# A minibinder against the helices and loops of YbaQ

The binder, a 79-residue minibinder, covers a surface of helices and loops on YbaQ, a putative bacterial HTH-type transcriptional regulator. Aromatic and aliphatic side chains lie there beside several acidic ones.

Target sequence: MLPTHRKPTLPGKILLEEFLEPLGISQSAFAAHLGGSWTQPKLSAIIHGKRSITEQIALDFSDALGMSPEFWLGLQSDVHLWEASQNRTKISRIRLPLTGRRTAKNHKTISI

Starting binder: MPLPFGEPIELFTKDGKRYLIYVNQDSVRGNRARAELVAAGIVRNVTVEYDPERDVLTIIDDPEYATLEFTPDSDEELQ

The predicted pose of the binder on its target:
Amino acid sequence: MLPTHRKPTLPGKILLEEFLEPLGISQSAFAAHLGGSWTQPKLSAIIHGKRSITEQIALDFSDALGMSPEFWLGLQSDVHLWEASQNRTKISRIRLPLTGRRTAKNHKTISI
Amino acid sequence: MPLPFGEPIELFTKDGKRYLIYVNQDSVRGNRARAELVAAGIVRNVTVEYDPERDVLTIIDDPEYATLEFTPDSDEELQ
């Protein structure tokens, strides 16, 4: 698969660059299309990373623009995971006994 | 599975252009899967194939994109 250390693009930047700009839709027009509680300031906050994409936001974007809701949530999750991973020490994998209890030195069993 | 399910994938052609490809994990068979591709704001359904030796993804059923090879790393020096 893919080892990567690149910073993921913010979901709001994806929304702006890959959807709104190519479609010629302004932030105000998109907020008006979404309706309900949507406003251009709320949309701008998402675009600039001040507001995270929640499940309801992902569903609204999926309805309006396509891609599954999981795509939109995954963009946000990737950013959060990348940010969280930058300053951490990895925790070792718990080792579990294989098929048998017997080892050359009886040390295959791991207590958690 | 060659690609993570549920995570959106920013992939790049060798000229550094970004494409968004989201793989449907339920569709994975061998190194092939169905995916959603965004191009020019339009979502398309495509079939992708992963080559683990070269670490590239290709689109195998859309002639417009069939010559492109996608890599998982943006190569930050291209930005």

All structures and binding effects described here are computed, not measured. Each mutant is compared with the template, the best design up to that point. Mutations and unlabelled residues belong to the binder, and target residues are marked as such.

## The N-terminal loop and the sheet face

Gly6Arg, Glu7Tyr and Ala40Arg together greatly reduce predicted binding. In the template, Glu7 sits near the like charge of target Asp78, and Ala40 grazes target Glu18, Pro22 and Leu23. Arginine may crowd that spot, but the mutant has no reliable pose to inspect.

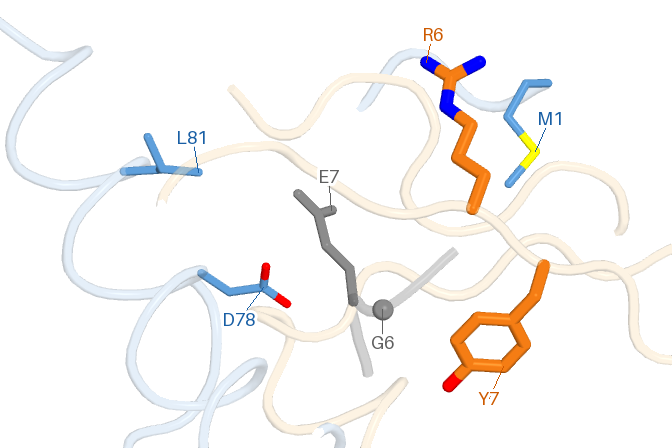
Glu7Tyr and Gly6Arg overlaid on the template pose near target Met1, Asp78 and Leu81, with old side chains gray, new ones orange and target residues blue. In every panel, a dashed line is a polar contact in that particular model; the discussion ignores those that don't recur across predictions.

The Pro2Glu, Glu36Gln and Val38Met mutant is far inferior by the score, and its placement is uncertain. On strand 3, Glu36 hydrogen-bonds to the backbone of target Ser68, while Val38 rests against target Phe19 and Met67. A longer methionine may fit poorly there.

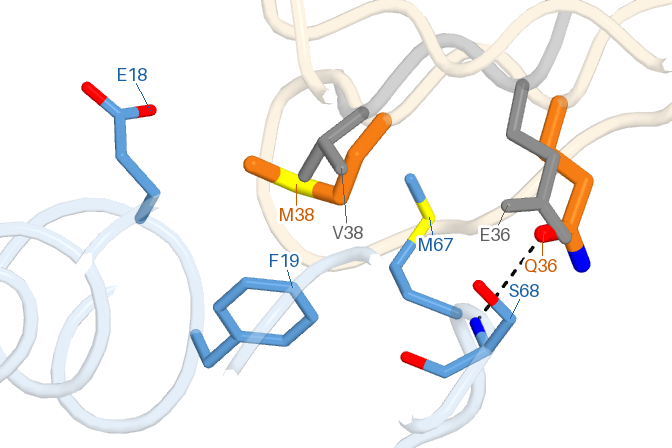
Val38Met and Glu36Gln with target Glu18, Phe19, Met67 and Ser68.

With Gly6Pro and Arg29Glu, predicted binding falls sharply. Neither original loop residue touches YbaQ steadily, so contacts do not explain why a credible complex is lost.

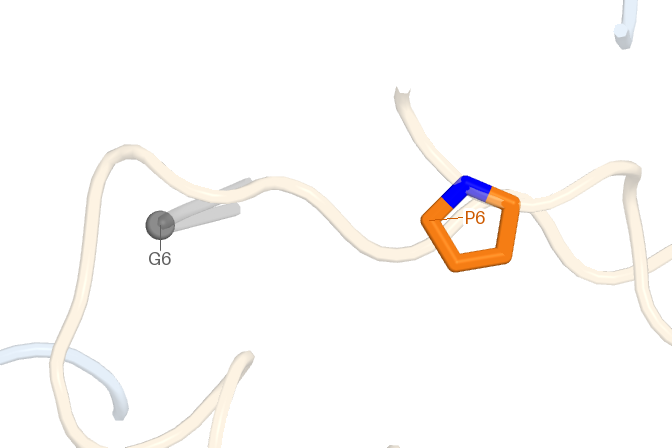
Gly6Pro on the template pose, with no target residue close enough to draw.

Leu20Lys, Glu36Ala and Pro72Asn give a much inferior score. Leu20, on strand 2, lies against target Ile14, Glu18 and Phe71. Lysine would bring charge to a largely greasy site, and alanine cannot make Glu36's side-chain hydrogen bond. Either could explain the unresolved pose.

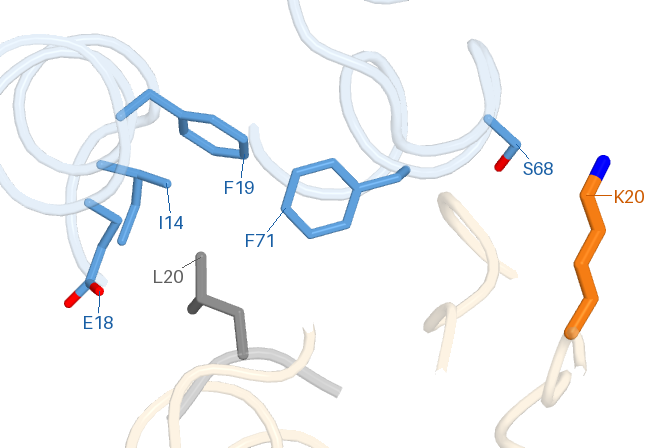
Leu20Lys on the template pose, among target Ile14, Glu18, Phe19 and Phe71.

Combining Val38Thr, Gly41Arg and Pro72Arg strongly reduces predicted binding and leaves no dependable pose. Threonine would put a hydroxyl beside target Phe19 and Met67. Arginine might distort the loop where Gly41 makes a backbone-to-backbone hydrogen bond with target Glu18.

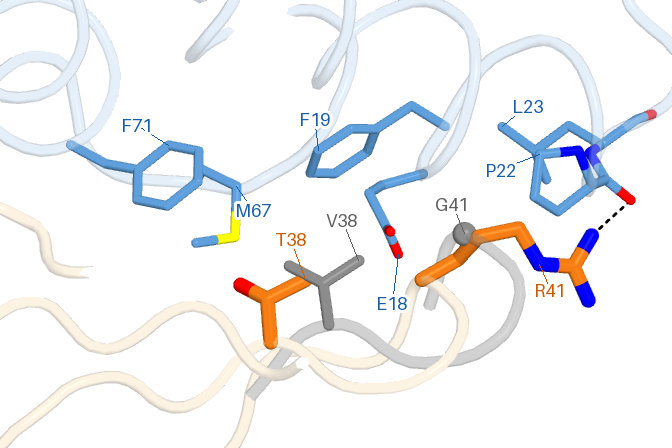
Gly41Arg and Val38Thr with target Glu18, Phe19, Pro22, Leu23 and Met67.

## Strand 1 and the outlying loops

Leu3Phe with Leu11Arg is far inferior by the score. Neither leucine has a lasting target contact, and the mutant cannot be placed reliably, so the cause is unclear.

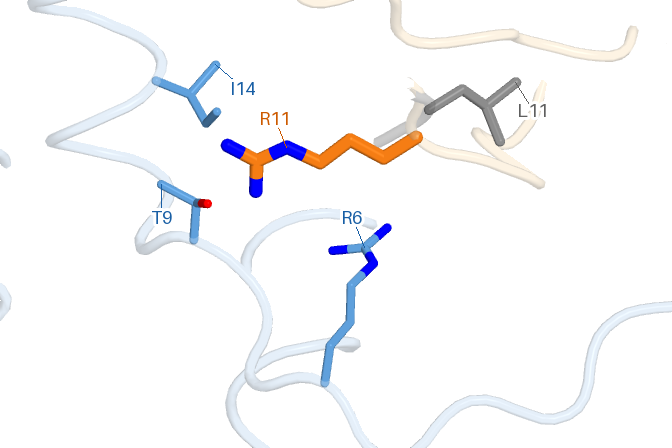
Leu11Arg on the template pose, near target Arg6, Thr9 and Ile14.

Glu10Trp and Leu20Trp bring a large drop in predicted binding. Glu10 forms a salt bridge with target Arg6 and hydrogen-bonds to target Thr9, while Leu20 covers target Ile14 and Phe71. No trustworthy complex emerges, perhaps because the indole rings are too bulky.

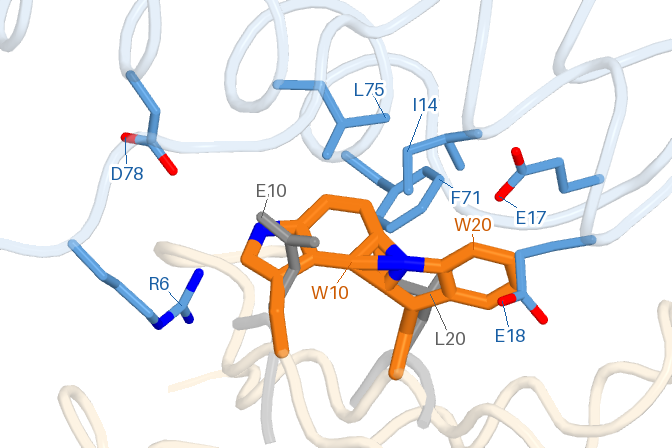
Leu20Trp and Glu10Trp on the template pose, with target Arg6, Ile14, Glu18 and Phe71.

Arg29Glu alone greatly reduces predicted binding. This charge reversal is enough to unsettle the pose, although Arg29 has no steady partner on YbaQ. Long-range repulsion from the acidic surface is possible, as is an effect on the binder's fold.

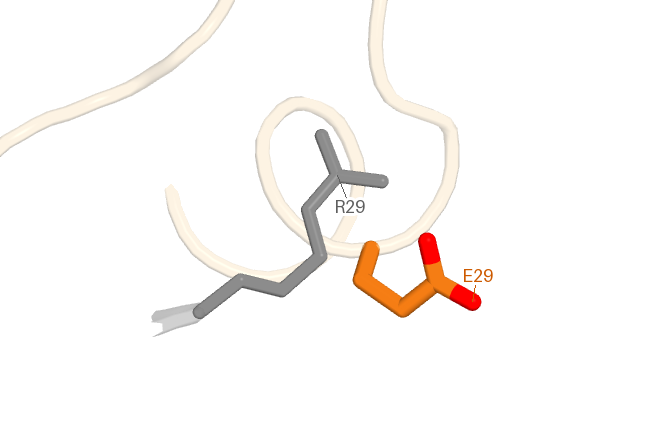
Arg29Glu on the template pose, with no target residue in drawing range.

Glu10Ala is superior by the score and becomes the template. Alanine gives up the links to target Arg6 and Thr9, and the binder shifts. Ile42 now meets target Leu23, while Pro8 leaves target Gly74, Arg18 loses its salt bridge to target Glu17, and Leu20 leaves target Glu18. The glutamate's polar contacts may have held the binder in a less favorable position.

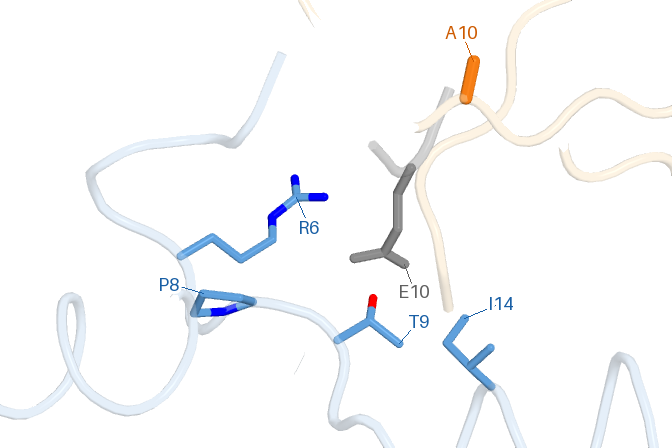
Glu10Ala with target Arg6, Pro8, Thr9 and Ile14.

## The sheet and the C-terminal tail

On the Ala10 template, Leu3Phe, Leu11Arg and Glu77Asp sharply reduce predicted binding. Leu11 only brushes target Glu18, as Glu77 does target Pro3 and Arg6. Such light contacts do little to explain the lack of a settled pose.

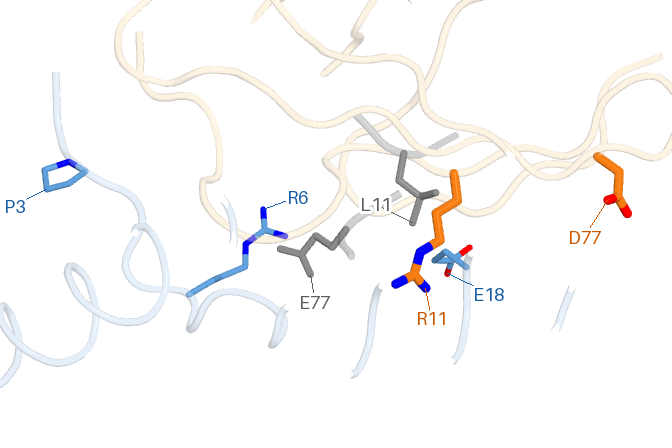
Leu11Arg and Glu77Asp with target Pro3, Arg6 and Glu18.

Gly41Ile plus Ile42Leu is much inferior by the score, with no clear binding mode. A branched residue may not adopt the shape that lets Gly41 bond to the backbone of target Glu18. Leucine could also alter how strand 4 fits target Leu23.

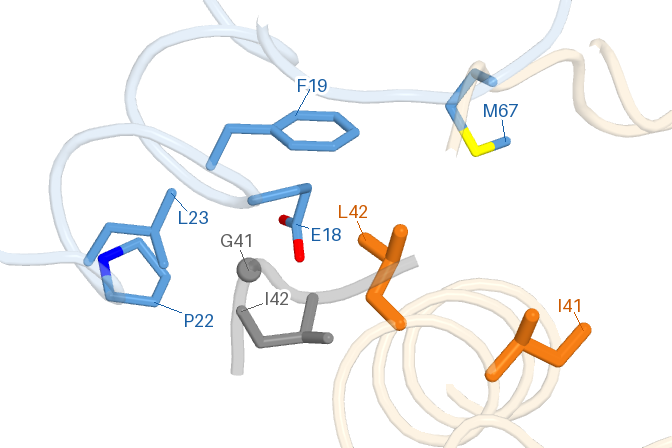
Gly41Ile and Ile42Leu on the template pose, beside target Glu18, Phe19, Pro22 and Leu23.

After Tyr22Ala and Gln79Asp, predicted binding is greatly reduced and the pose is indeterminate. Tyr22 lies against target Met67 and Phe71, and the Gln79 backbone hydrogen-bonds to target Lys13. Losing the ring would uncover nonpolar surface, though that mutation is not tested alone.

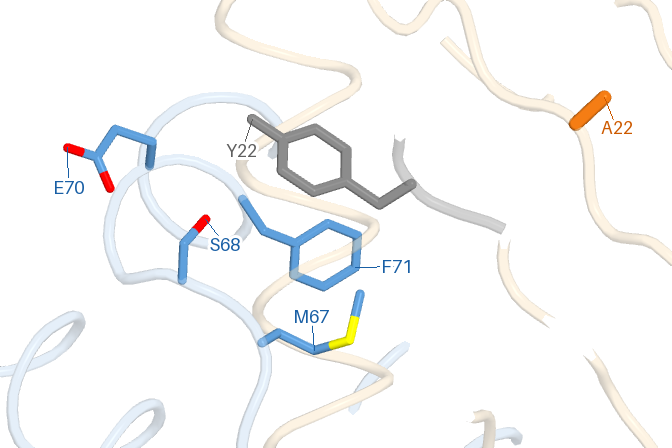
Tyr22Ala on the template pose, with target Met67, Ser68, Glu70 and Phe71.

## The terminal loops and neighboring strands

Pairing Glu7Tyr with Leu78Asp yields a far inferior score. In the template, Glu7 touches target Met1 and the Leu78 backbone hydrogen-bonds to target Thr9. An added charge might disturb the tail, but the modelled complex is too uncertain to tell.

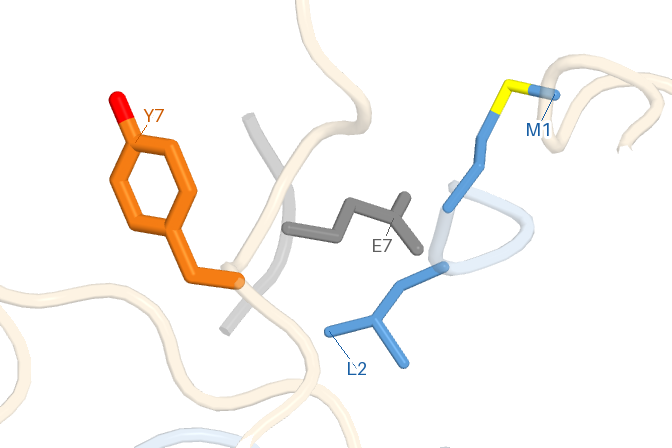
Glu7Tyr on the template pose, near target Met1 and Leu2.

Pairing Glu7Tyr with Ile9Val improves predicted binding, and both enter the template. Tyr7 trades the contact with target Met1 for packing and a hydrogen bond with target Asp78, an acid that plausibly prefers a neutral donor to another carboxylate. The smaller Val9 still reaches target Phe71. Elsewhere, Leu11 settles against target Glu18 and Glu77 gains a salt bridge to target Lys13. Neither mutation can be credited alone.

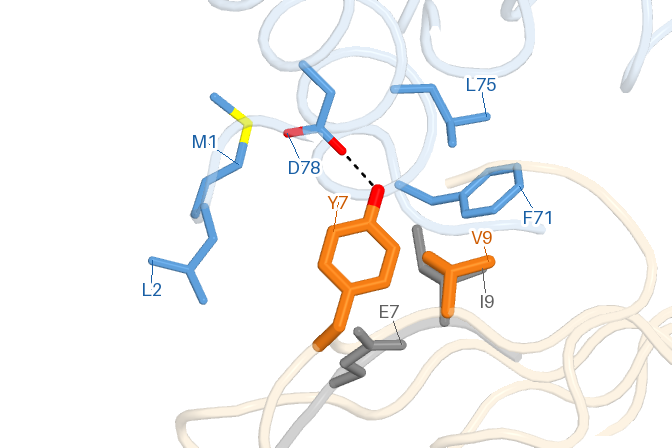
Glu7Tyr and Ile9Val with target Met1, Phe71, Leu75 and Asp78.

The Leu3Phe, Pro4His and Asp75Tyr mutant is superior by the score, and all three mutations carry forward. None of these loop positions contacts YbaQ steadily before or after, and Glu77 loses its bridge to target Lys13. The contacts leave the gain unexplained.

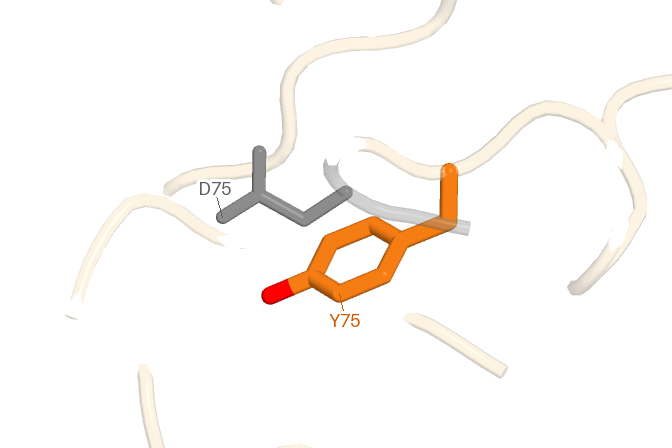
Asp75Tyr, with no target residue near enough to show.

Val9Ile and Glu77Trp greatly reduce predicted binding, leaving no convincing pose. Both valine and isoleucine at position 9 have reached target Phe71 in earlier designs. Tryptophan cannot keep the salt bridge that Glu77 now makes with target Arg6, which may contribute.

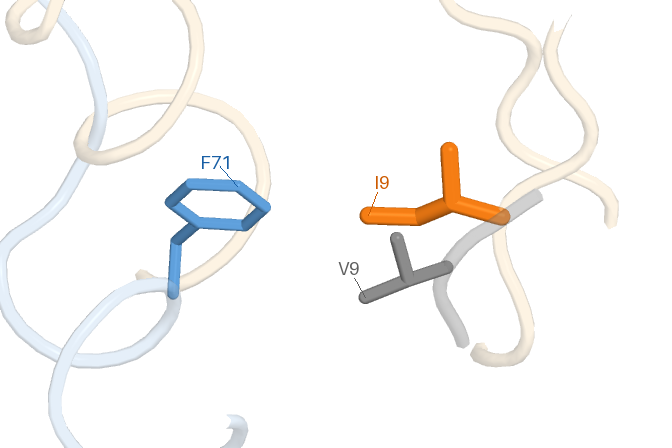
Val9Ile on the template pose, beside target Phe71.

With Tyr7Asp, Leu11Tyr and Leu78Asp, the score is far inferior. The binder shifts, and Asp7 lies against target Arg6 instead of target Asp78, possibly repelled by the like charge. Tyr11 retains the contact with target Glu18, but position 78 releases target Thr9, and Glu36 loses a hydrogen bond to target Ser68.

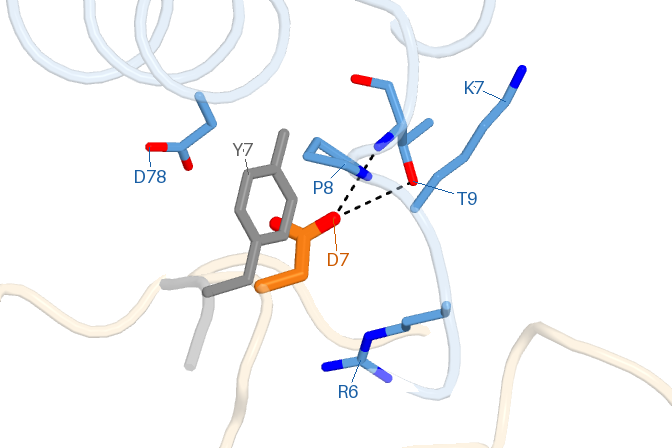
Tyr7Asp with the old binder overlaid on the new pose, showing target Arg6, Thr9 and Asp78.

Tyr7Arg with Glu53Val reduces predicted binding. Arg7 forms a salt bridge with target Asp78 in place of tyrosine's hydrogen bond and packing, while position 53 has no steady contact either way. The charge pair may be worth less than the ring's fit, though Glu53Val could act indirectly.

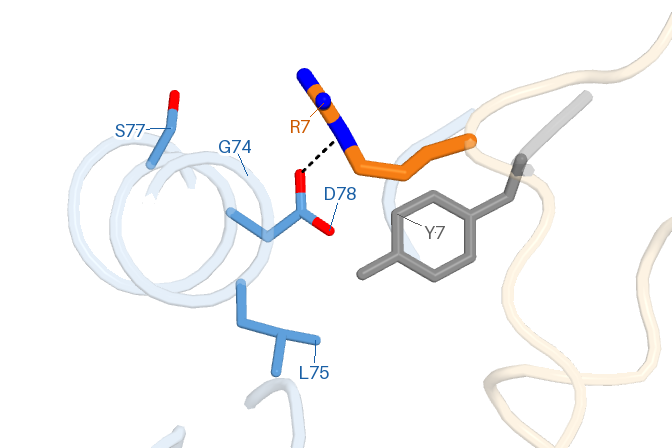
Tyr7Arg with target Gly74, Leu75, Ser77 and Asp78.

Arg18Lys, Leu20Gln and Glu77Arg make a mutant that is much inferior by the score and cannot be positioned with confidence. Lysine shortens the side chain paired with target Glu18, glutamine brings polarity to target Ile14 and Phe71, and Arg77 would face the like charge of target Arg6. Any of these could contribute.

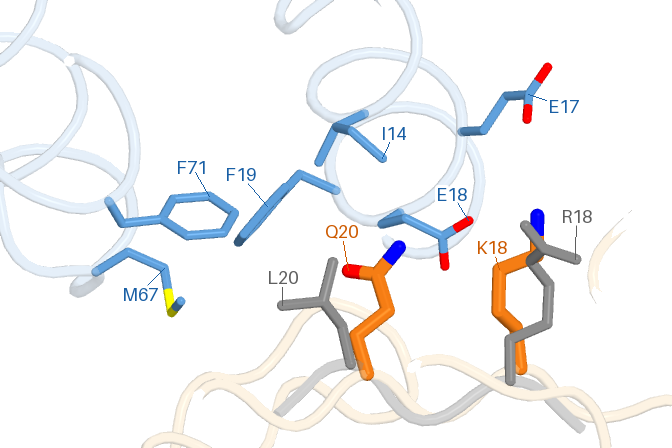
Leu20Gln and Arg18Lys on the template pose, with target Ile14, Glu17, Glu18 and Phe71.

## The whole interface

The best design carries Leu3Phe, Pro4His, Glu7Tyr, Ile9Val, Glu10Ala and Asp75Tyr. It is far superior to the start by the score, and its interface is predicted with confidence.

Final binder: MPFHFGYPVALFTKDGKRYLIYVNQDSVRGNRARAELVAAGIVRNVTVEYDPERDVLTIIDDPEYATLEFTPDSYEELQ

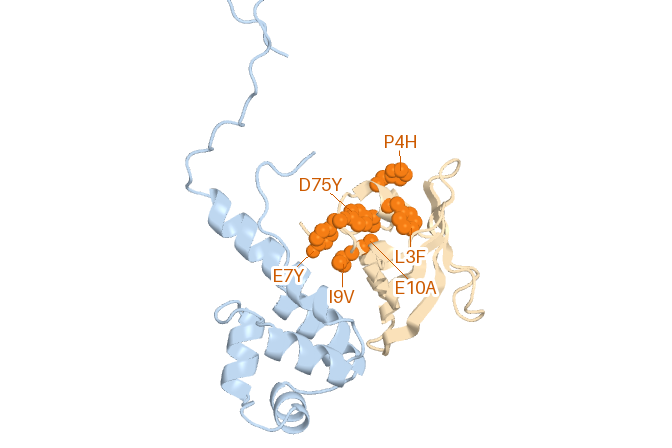
The final complex, with the target pale blue, the binder pale orange and side chains that differ from the start as orange spheres.

The predictions favor a largely nonpolar sheet face. Val9, Leu20 and aromatic Tyr22 gather around target Phe71, with Leu20 also reaching target Ile14. Tyr22, Val38 and Val43 cover target Met67, Val38 meets target Phe19, and Ile42 meets target Leu23.

Around that patch, they favor matched polar partners: Tyr7 for target Asp78, Glu36 for target Ser68, acidic Glu77 for target Arg6, and basic Arg18, with Leu11 alongside, for target Glu18. The Leu78 backbone holds target Thr9. At position 10, a small alanine is preferred to glutamate despite the bonds it gives up.

The predictions disfavor glutamate at position 29. More tentatively, since these mutations come in combinations, they argue against polar or oversized residues at 20 and 38, replacing Gly41, removing the rings at 7 and 22, arginine at 11, aspartate at 78, and losing the negative charge at 77.